Reading a nanobody interface on an archaeal radical SAM protein

A phenylalanine on a helix is the most distinctive residue of this site, the only large hydrophobic ring among mostly polar and small neighbours. The target is an archaeal radical SAM protein, possibly a single domain of it, and the binder is a nanobody. All structures and binding effects here are computed estimates that only experiments could confirm.

Target sequence: MGEGREPPLLVVSTLVVPHYVDEHEIFNIANYIAEINPETPYVLLAFAPQHLMHDVPTTSRRQMEKVYKAAQEAGLKNIYIGNPWLLR

Starting nanobody: QVQLVESGGGLVQAGGSLRLSCAASGSISSINTTGWYRQAPGKQRELVATITRGGSTNYADSVKGRFTISRDNAKNTVYLQMNSLKPEDTAVYYCRHVQSDDSSRKEYWGQGTQVTVSS

Modelled complex:
Amino acid sequence: MGEGREPPLLVVSTLVVPHYVDEHEIFNIANYIAEINPETPYVLLAFAPQHLMHDVPTTSRRQMEKVYKAAQEAGLKNIYIGNPWLLR
Amino acid sequence: QVQLVESGGGLVQAGGSLRLSCAASGSISSINTTGWYRQAPGKQRELVATITRGGSTNYADSVKGRFTISRDNAKNTVYLQMNSLKPEDTAVYYCRHVQSDDSSRKEYWGQGTQVTVSS
Repeated sequence: MGEGREPPLLVVSTLVVPHYVDEHEIFNIANYIAEINPETPYVLLAFAPQHLMHDVPTTSRRQMEKVYKAAQEAGLKNIYIGNPWLLR
Repeated sequence: QVQLVESGGGLVQAGGSLRLSCAASGSISSINTTGWYRQAPGKQRELVATITRGGSTNYADSVKGRFTISRDNAKNTVYLQMNSLKPEDTAVYYCRHVQSDDSSRKEYWGQGTQVTVSS
């Protein structure tokens, strides 16, 4: 079986906003995705505040590591970090 | 709150098979993923395979086609069938269970079981 693939590529992403998105939420999202298809690409995007954002800091390297691990532990194979130049 | 009991490790010749079991007890949530990690001496612990509660599986490339992860939800037990074993598969194998409850993500590890594959 398994001739060519026809369905469109699905890529899921989550903006990792400190204080609003943590490893618990990422685990739940990633687990839901993995139940459908563990090969689905999942992009964890680093966040940086804009002028009108309140006291929300930029995503830290440590926070990104925690959420990356949570997504992996949920059963996803293909996890990517977006905007990595923002990580401090 | 969750206890994991691993079994099935041992010594086997290359080309042989082993079946690992990980029985979970305690307060098991409906959102969970269970899997196997392994660590060889002097190496980092690496993911071997995972299975979600609903049965979606993920395998490390190095074991795909040789290892099969499965689960029996009635017994809260996850199995790793390891076929065509190679000396490179020698490691301590750890069961890991990660679950989500209303407020938090919790992770649990077994104590590990040794798998040794001789040539």

Numbering runs sequentially along each chain, without an antibody scheme. At the start, the binder's CDR3 loop meets target His24, Phe27, Asn28 and Glu73, CDR1 meets target Asn31 and Ala74, and CDR2 meets target Ala34, Glu35, Pro38 and Lys77. Each round applies mutations to the current lead, initially the starting nanobody, and is judged against it.

1. Problem: Rate T52H, T57W and N58Y as positive, negative or null for predicted affinity. Solution: Strongly negative, most likely, so the current lead stays. In CDR2, Thr52 rests against target Ala34 and Glu35 and hydrogen-bonds to the latter, Thr57 grazes target Pro38, and Asn58 lies against target Lys77. The variant cannot be placed reliably, so its contacts are unknown. Three aromatic rings may be too bulky here.

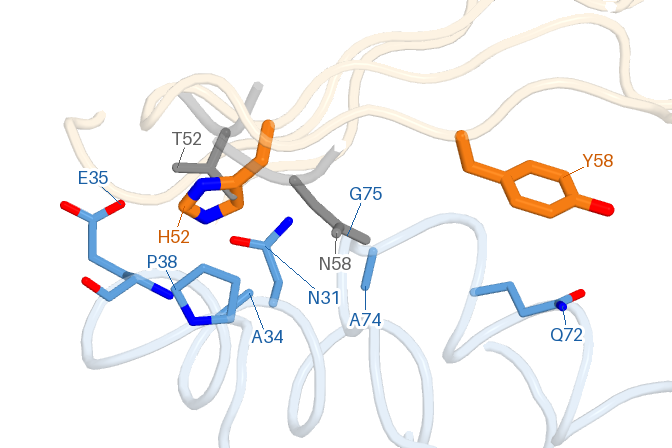
T52H and N58Y near target Ala34, Glu35 and Pro38, with old side chains gray, new ones orange and target residues blue. In every panel, a dashed line is a polar contact in that particular model; the text counts only contacts that most of the models share.

2. Problem: In which direction do T33V and Q99I push predicted binding? Solution: Upward, and both enter the current lead. In CDR1, Val33 gives up threonine's hydrogen bonds to target Asn31 and the Ala74 backbone, but keeps touching Ala74 and reaches Phe27. In CDR3, Gln99 skims target Phe27, while Ile99 makes no lasting contact. Binder Asn32 and Tyr37 gain hydrogen bonds to target Asn31 and Glu73, respectively. Hydrophobic contact may offset the lost bonds, though neither mutation is tested alone.

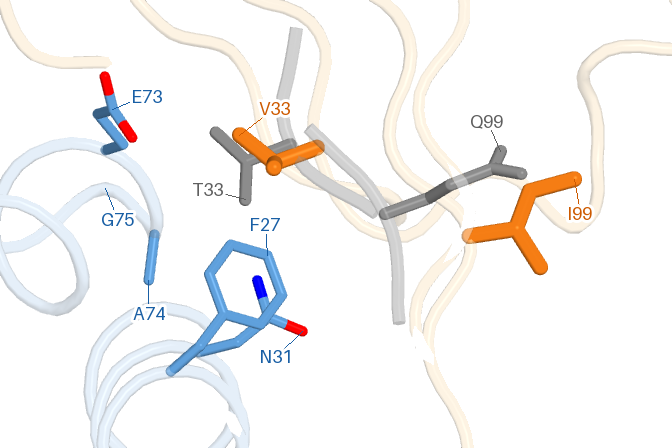
T33V and Q99I with target Phe27, Asn31 and Ala74.

3. Problem: What is the expected effect of V33T, S56K and V98T on binding? Solution: They are expected to enhance it, and all are kept. Ser56 in CDR2 bonds to the target's Ala34 backbone; the longer Lys56 instead bonds to the backbone of Glu35 and Ile36 and lies along Glu35 and Pro38. An amine plausibly suits these carbonyls and the acidic neighbourhood. The restored Thr33 leaves target Phe27 and bonds to the Glu73 backbone, while Thr98 in CDR3 retains valine's contact with Phe27. The credit cannot be divided.

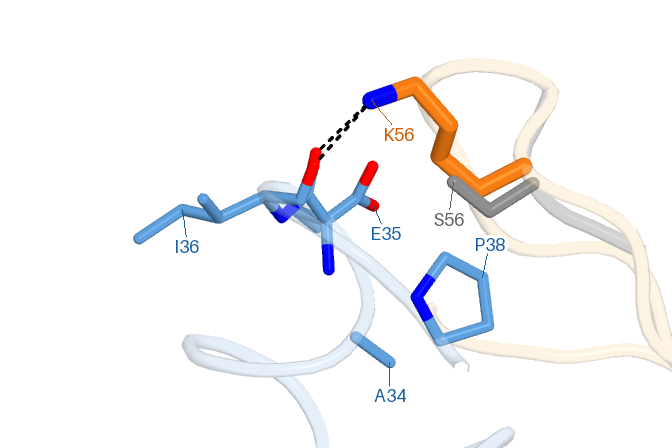
S56K with target Ala34, Glu35, Ile36 and Pro38.

4. Problem: Are T52V, S100Y and D101N positive, negative or null for predicted affinity? Solution: Very negative, most likely, and they are dropped. Valine lacks the hydroxyl that Thr52 offers target Glu35. In CDR3, Ser100 sits against target Phe27 and hydrogen-bonds to His24 and Asn28, which the Asp101 backbone also engages. Tyrosine may not fit that space, but the model finds no dependable arrangement to show it.

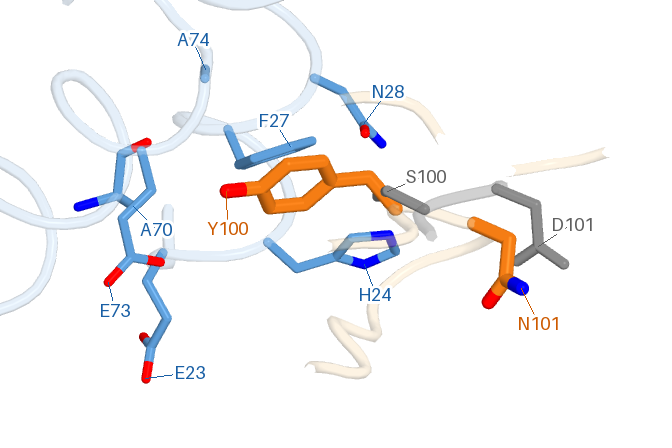
S100Y and D101N, overlaid on the earlier design's pose, near target His24, Phe27 and Asn28.

5. Problem: Which way do N32L and T33D move predicted binding? Solution: Sharply downward; the current lead is unchanged. In CDR1, Asn32 touches target Phe27 and bonds to Asn31, while Thr33 touches target Ala74 and bonds to the Glu73 backbone. The variant's position is uncertain. Leucine has no polar side chain, and aspartate may be repelled by Glu73, a spot where neutral threonine and valine are both tolerated.

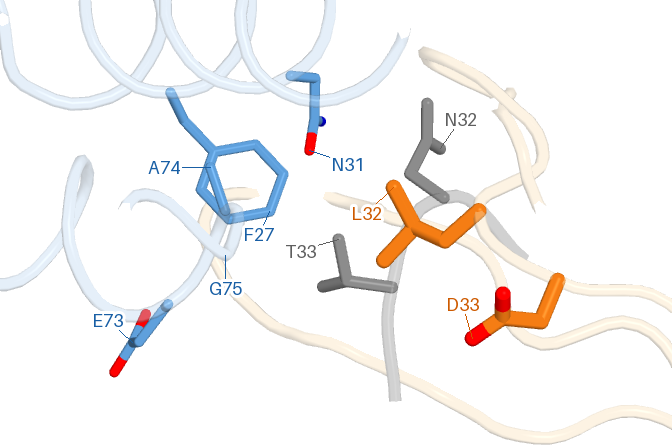
N32L and T33D with target Phe27, Asn31, Glu73 and Ala74.

6. Problem: Briefly, what should R53Y, K56R and R105H do to binding? Solution: They are expected to diminish it greatly and are set aside. The backbone of Arg53 in CDR2 bonds to target Glu35, and Lys56 engages the target backbone nearby. Arg105 in CDR3 lies against target His24 and Phe27 and forms a salt bridge with Glu73. No trustworthy complex emerges, but histidine, shorter and mostly neutral, probably cannot maintain that bridge.

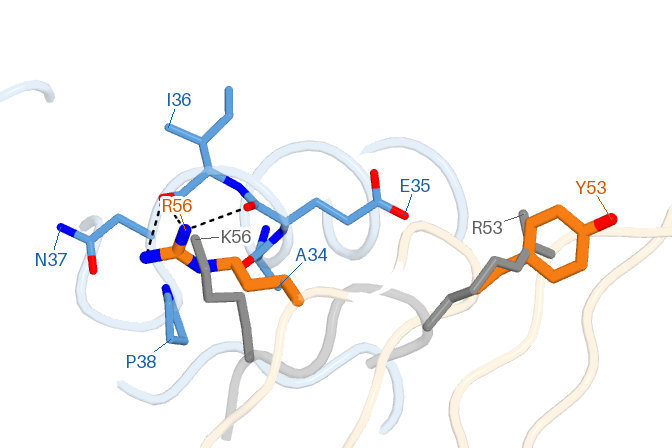
K56R and R53Y near target Glu35, Ile36 and Pro38.

7. Problem: Rate K56W, T57M and S100W for predicted affinity. Solution: Strongly negative, most likely, so none is kept. Tryptophans replace the Lys56 amine that bonds to the target's Glu35 and Ile36 backbone and the Ser100 hydroxyl between target His24 and Asn28. Thr57 has only a glancing contact with target Pro38 to lose. The variant cannot be positioned with confidence; large rings may crowd both polar sites.

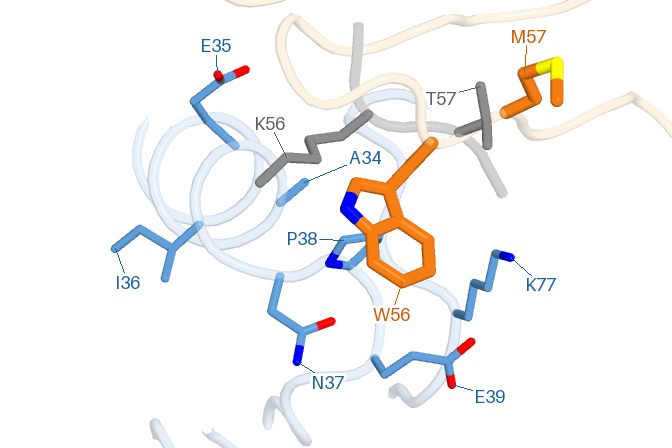
K56W and T57M near target Glu35, Ile36 and Pro38.

8. Problem: In which direction do G55K, T98V and I99Q push predicted binding? Solution: Upward, giving a new current lead. Val98 touches target Glu73 as well as Phe27, and Gln99 again skims Phe27. Binder Thr33 regains its bond to target Asn31 and loses the one to the Glu73 backbone, while binder Ile31 replaces Asn32 against Asn31. Like the glycine before it, Lys55 in CDR2 only brushes target Glu35. Its charge might help at a distance, but its own contribution is unresolved.

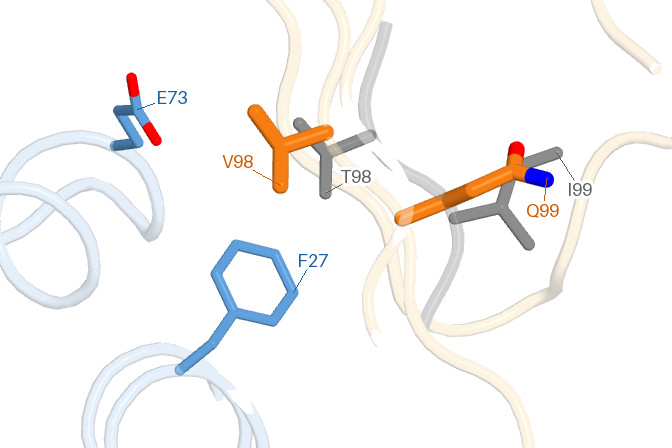
T98V and I99Q with target Phe27 and Glu73.

9. Problem: What effect on binding is expected from T57R, V98S and D102V? Solution: A large loss is expected, and the current lead stands. Thr57 and Asp102 are peripheral, grazing target Pro38 and His24, respectively, whereas Val98 sits against target Phe27 and Glu73. The new contacts cannot be modelled reliably. Valine and threonine both serve at position 98, so serine may lack the branched bulk that meets the ring.

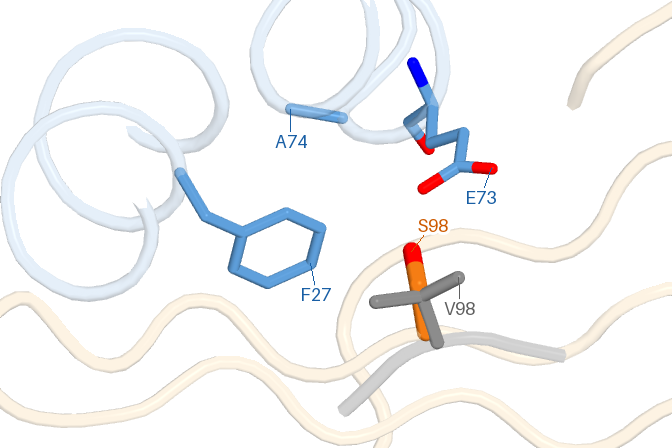
V98S, overlaid on the earlier design's pose, near target Phe27, Glu73 and Ala74.

10. Problem: Are K56R, T57D and R96W positive, negative or null for predicted affinity? Solution: Heavily negative, most likely; they are discarded. Arg56 keeps only target Pro38, losing lysine's bonds to the Glu35 and Ile36 backbone, and Asp57 merely brushes target Lys77. In CDR3, Trp96 touches target Glu73 but forfeits arginine's salt bridge. Binder Thr33 also loses its hold on target Asn31 and Ala74. These polar losses plausibly add up.

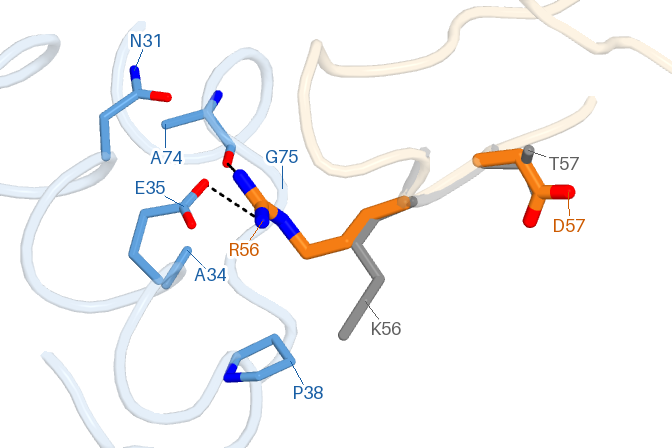
K56R and T57D, with the old binder overlaid on the new pose, near target Ala34, Glu35 and Pro38.

11. Problem: Which way do T52N and S100F push predicted binding? Solution: Far downward, leaving the current lead in place. Asparagine is polar but shaped differently from the Thr52 that fits against target Ala34 and Glu35. Phenylalanine cannot make Ser100's hydrogen bonds to target His24 and Asn28. With no credible placement for the variant, nothing suggests that stacking on target Phe27 compensates.

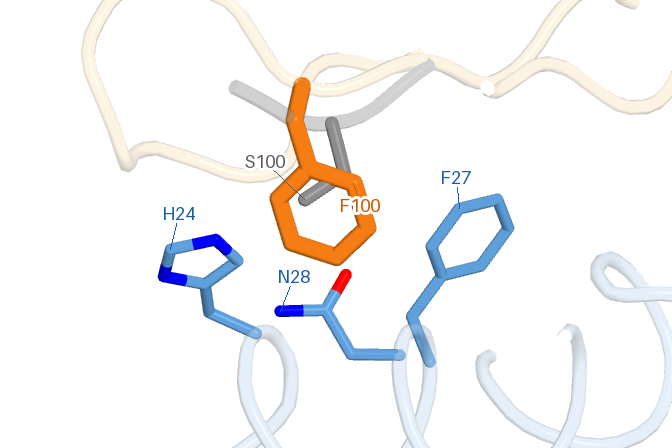
S100F, overlaid on the earlier design's pose, near target His24, Phe27 and Asn28.

12. Problem: In short, how should T52S, R53K and S100T affect binding? Solution: They are expected to diminish it greatly and are not kept. Ser52 still bonds to target Glu35 but loses threonine's close fit against it and Ala34. Lys53 preserves the backbone bond to Glu35, while binder Lys56 loses its bond there. Thr100 presses against target His24, Phe27 and Asn28 but bonds only to Asn28. A methyl group more or less may matter at these positions.

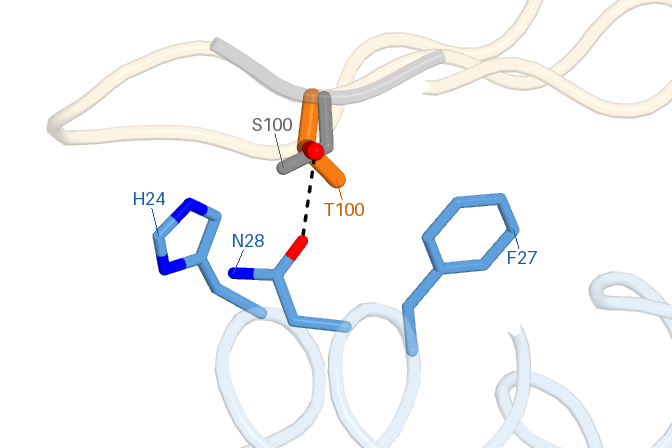
S100T with target His24, Phe27 and Asn28.

13. Problem: Rate I31Y, S103E and S104N for predicted affinity. Solution: Negative, most likely, so the current lead remains. In CDR1, Ile31 leans on target Asn31, whereas Tyr31 contacts Asn28 instead. In CDR3, positions 103 and 104 only skim target His24, before and after. The contacts do not clearly explain the decline.

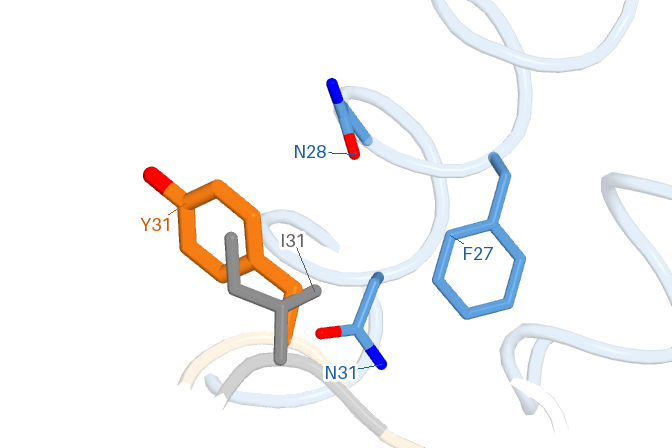
I31Y with target Phe27, Asn28 and Asn31.

14. Problem: In which direction do S100G and S104D push predicted binding? Solution: Downward, and both are dropped. Gly100 loses serine's bonds to target His24 and Asn28 and scarcely reaches Phe27. The backbones of binder Asp104 and Asp102 gain bonds to His24, apparently too little to make up for the missing hydroxyl.

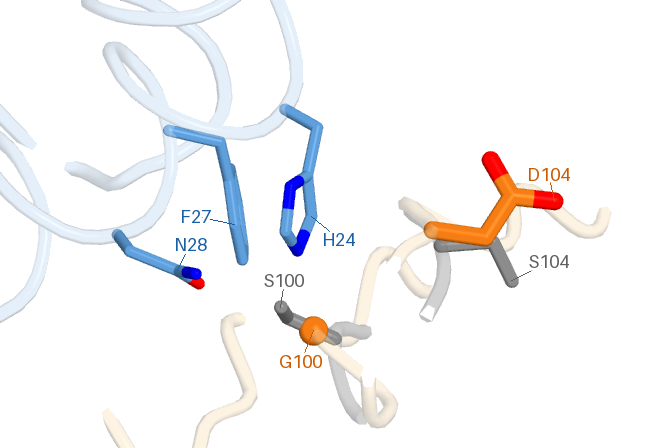
S100G and S104D with target His24, Phe27 and Asn28.

15. Problem: What is the expected effect of I31R, D101T and S103R on binding? Solution: They are expected to have little or no effect, so the current lead is retained. Arg31 trades isoleucine's contact with target Asn31 for light touches on Phe27, Asn28 and Asn31. Thr101 keeps the bond to target His24, which uses the binder's backbone and so need not depend on aspartate. Arg103 stays at the fringe near His24.

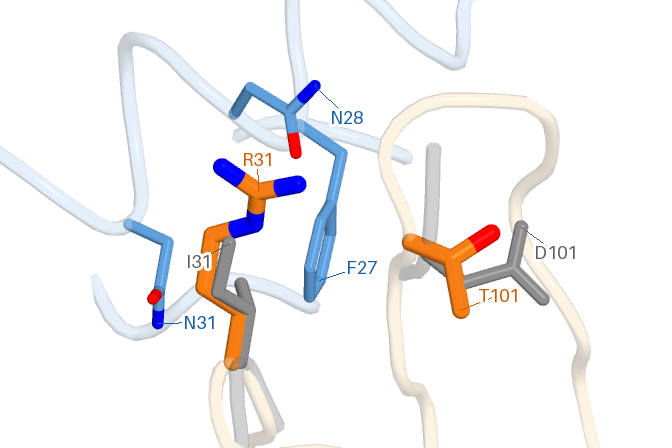
I31R and D101T with target Phe27, Asn28 and Asn31.

16. Problem: Are I31Y, S103V and R105K positive, negative or null for predicted affinity? Solution: Strongly negative, most likely, and none is adopted. Ile31 touches target Asn31 and Ser103 grazes His24, while Arg105 spans target Glu23, His24 and Phe27 and pairs with Glu73. The variant's binding mode is unresolved. Lysine keeps the charge but may lack arginine's reach and flat face; Tyr31 could also contribute.

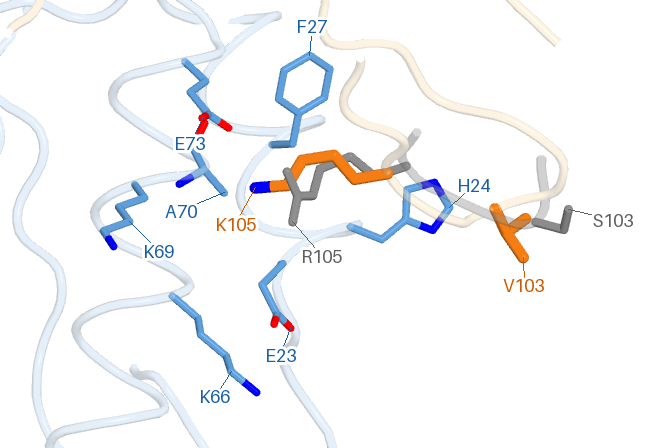
R105K and S103V, overlaid on the earlier design's pose, near target Glu23, His24, Phe27 and Glu73.

The best design is the one from round 8. It has a confidently modelled interface and is predicted to bind far better than the start. Because positions 33, 98 and 99 revert, it differs only by G55K and S56K.

Final nanobody: QVQLVESGGGLVQAGGSLRLSCAASGSISSINTTGWYRQAPGKQRELVATITRGKKTNYADSVKGRFTISRDNAKNTVYLQMNSLKPEDTAVYYCRHVQSDDSSRKEYWGQGTQVTVSS

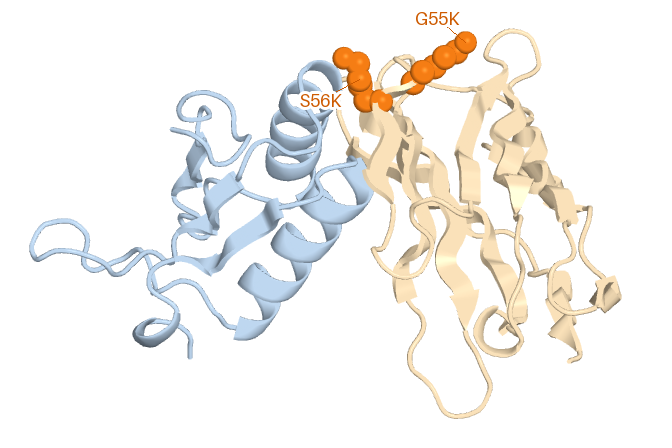
The final complex, with the target pale blue, the binder pale orange and side chains that differ from the start as orange spheres.

What does this target want? Since mutations always come in groups, single-position preferences are inferences. Around target Glu35, the predictions favor Thr52, with both its hydroxyl and its methyl, and Lys56 reaching the target backbone, with Lys55 alongside. Around target Phe27, they favor branched valine or threonine at binder position 98 and a small Ser100 bonding to target His24 and Asn28. Target Glu73 pairs with binder Arg96 and Arg105, and binder position 33 suits neutral threonine or valine. Binder positions 31, 101 and 103 tolerate some change.

The predictions disfavor aromatic rings at binder positions 31, 52, 56 and 100, an acid at 33, and removing either arginine that meets target Glu73. Even conservative swaps at 52, 56, 100 and 105 appear only in designs predicted to bind much less well, so matching charge or polarity without matching shape is probably not enough.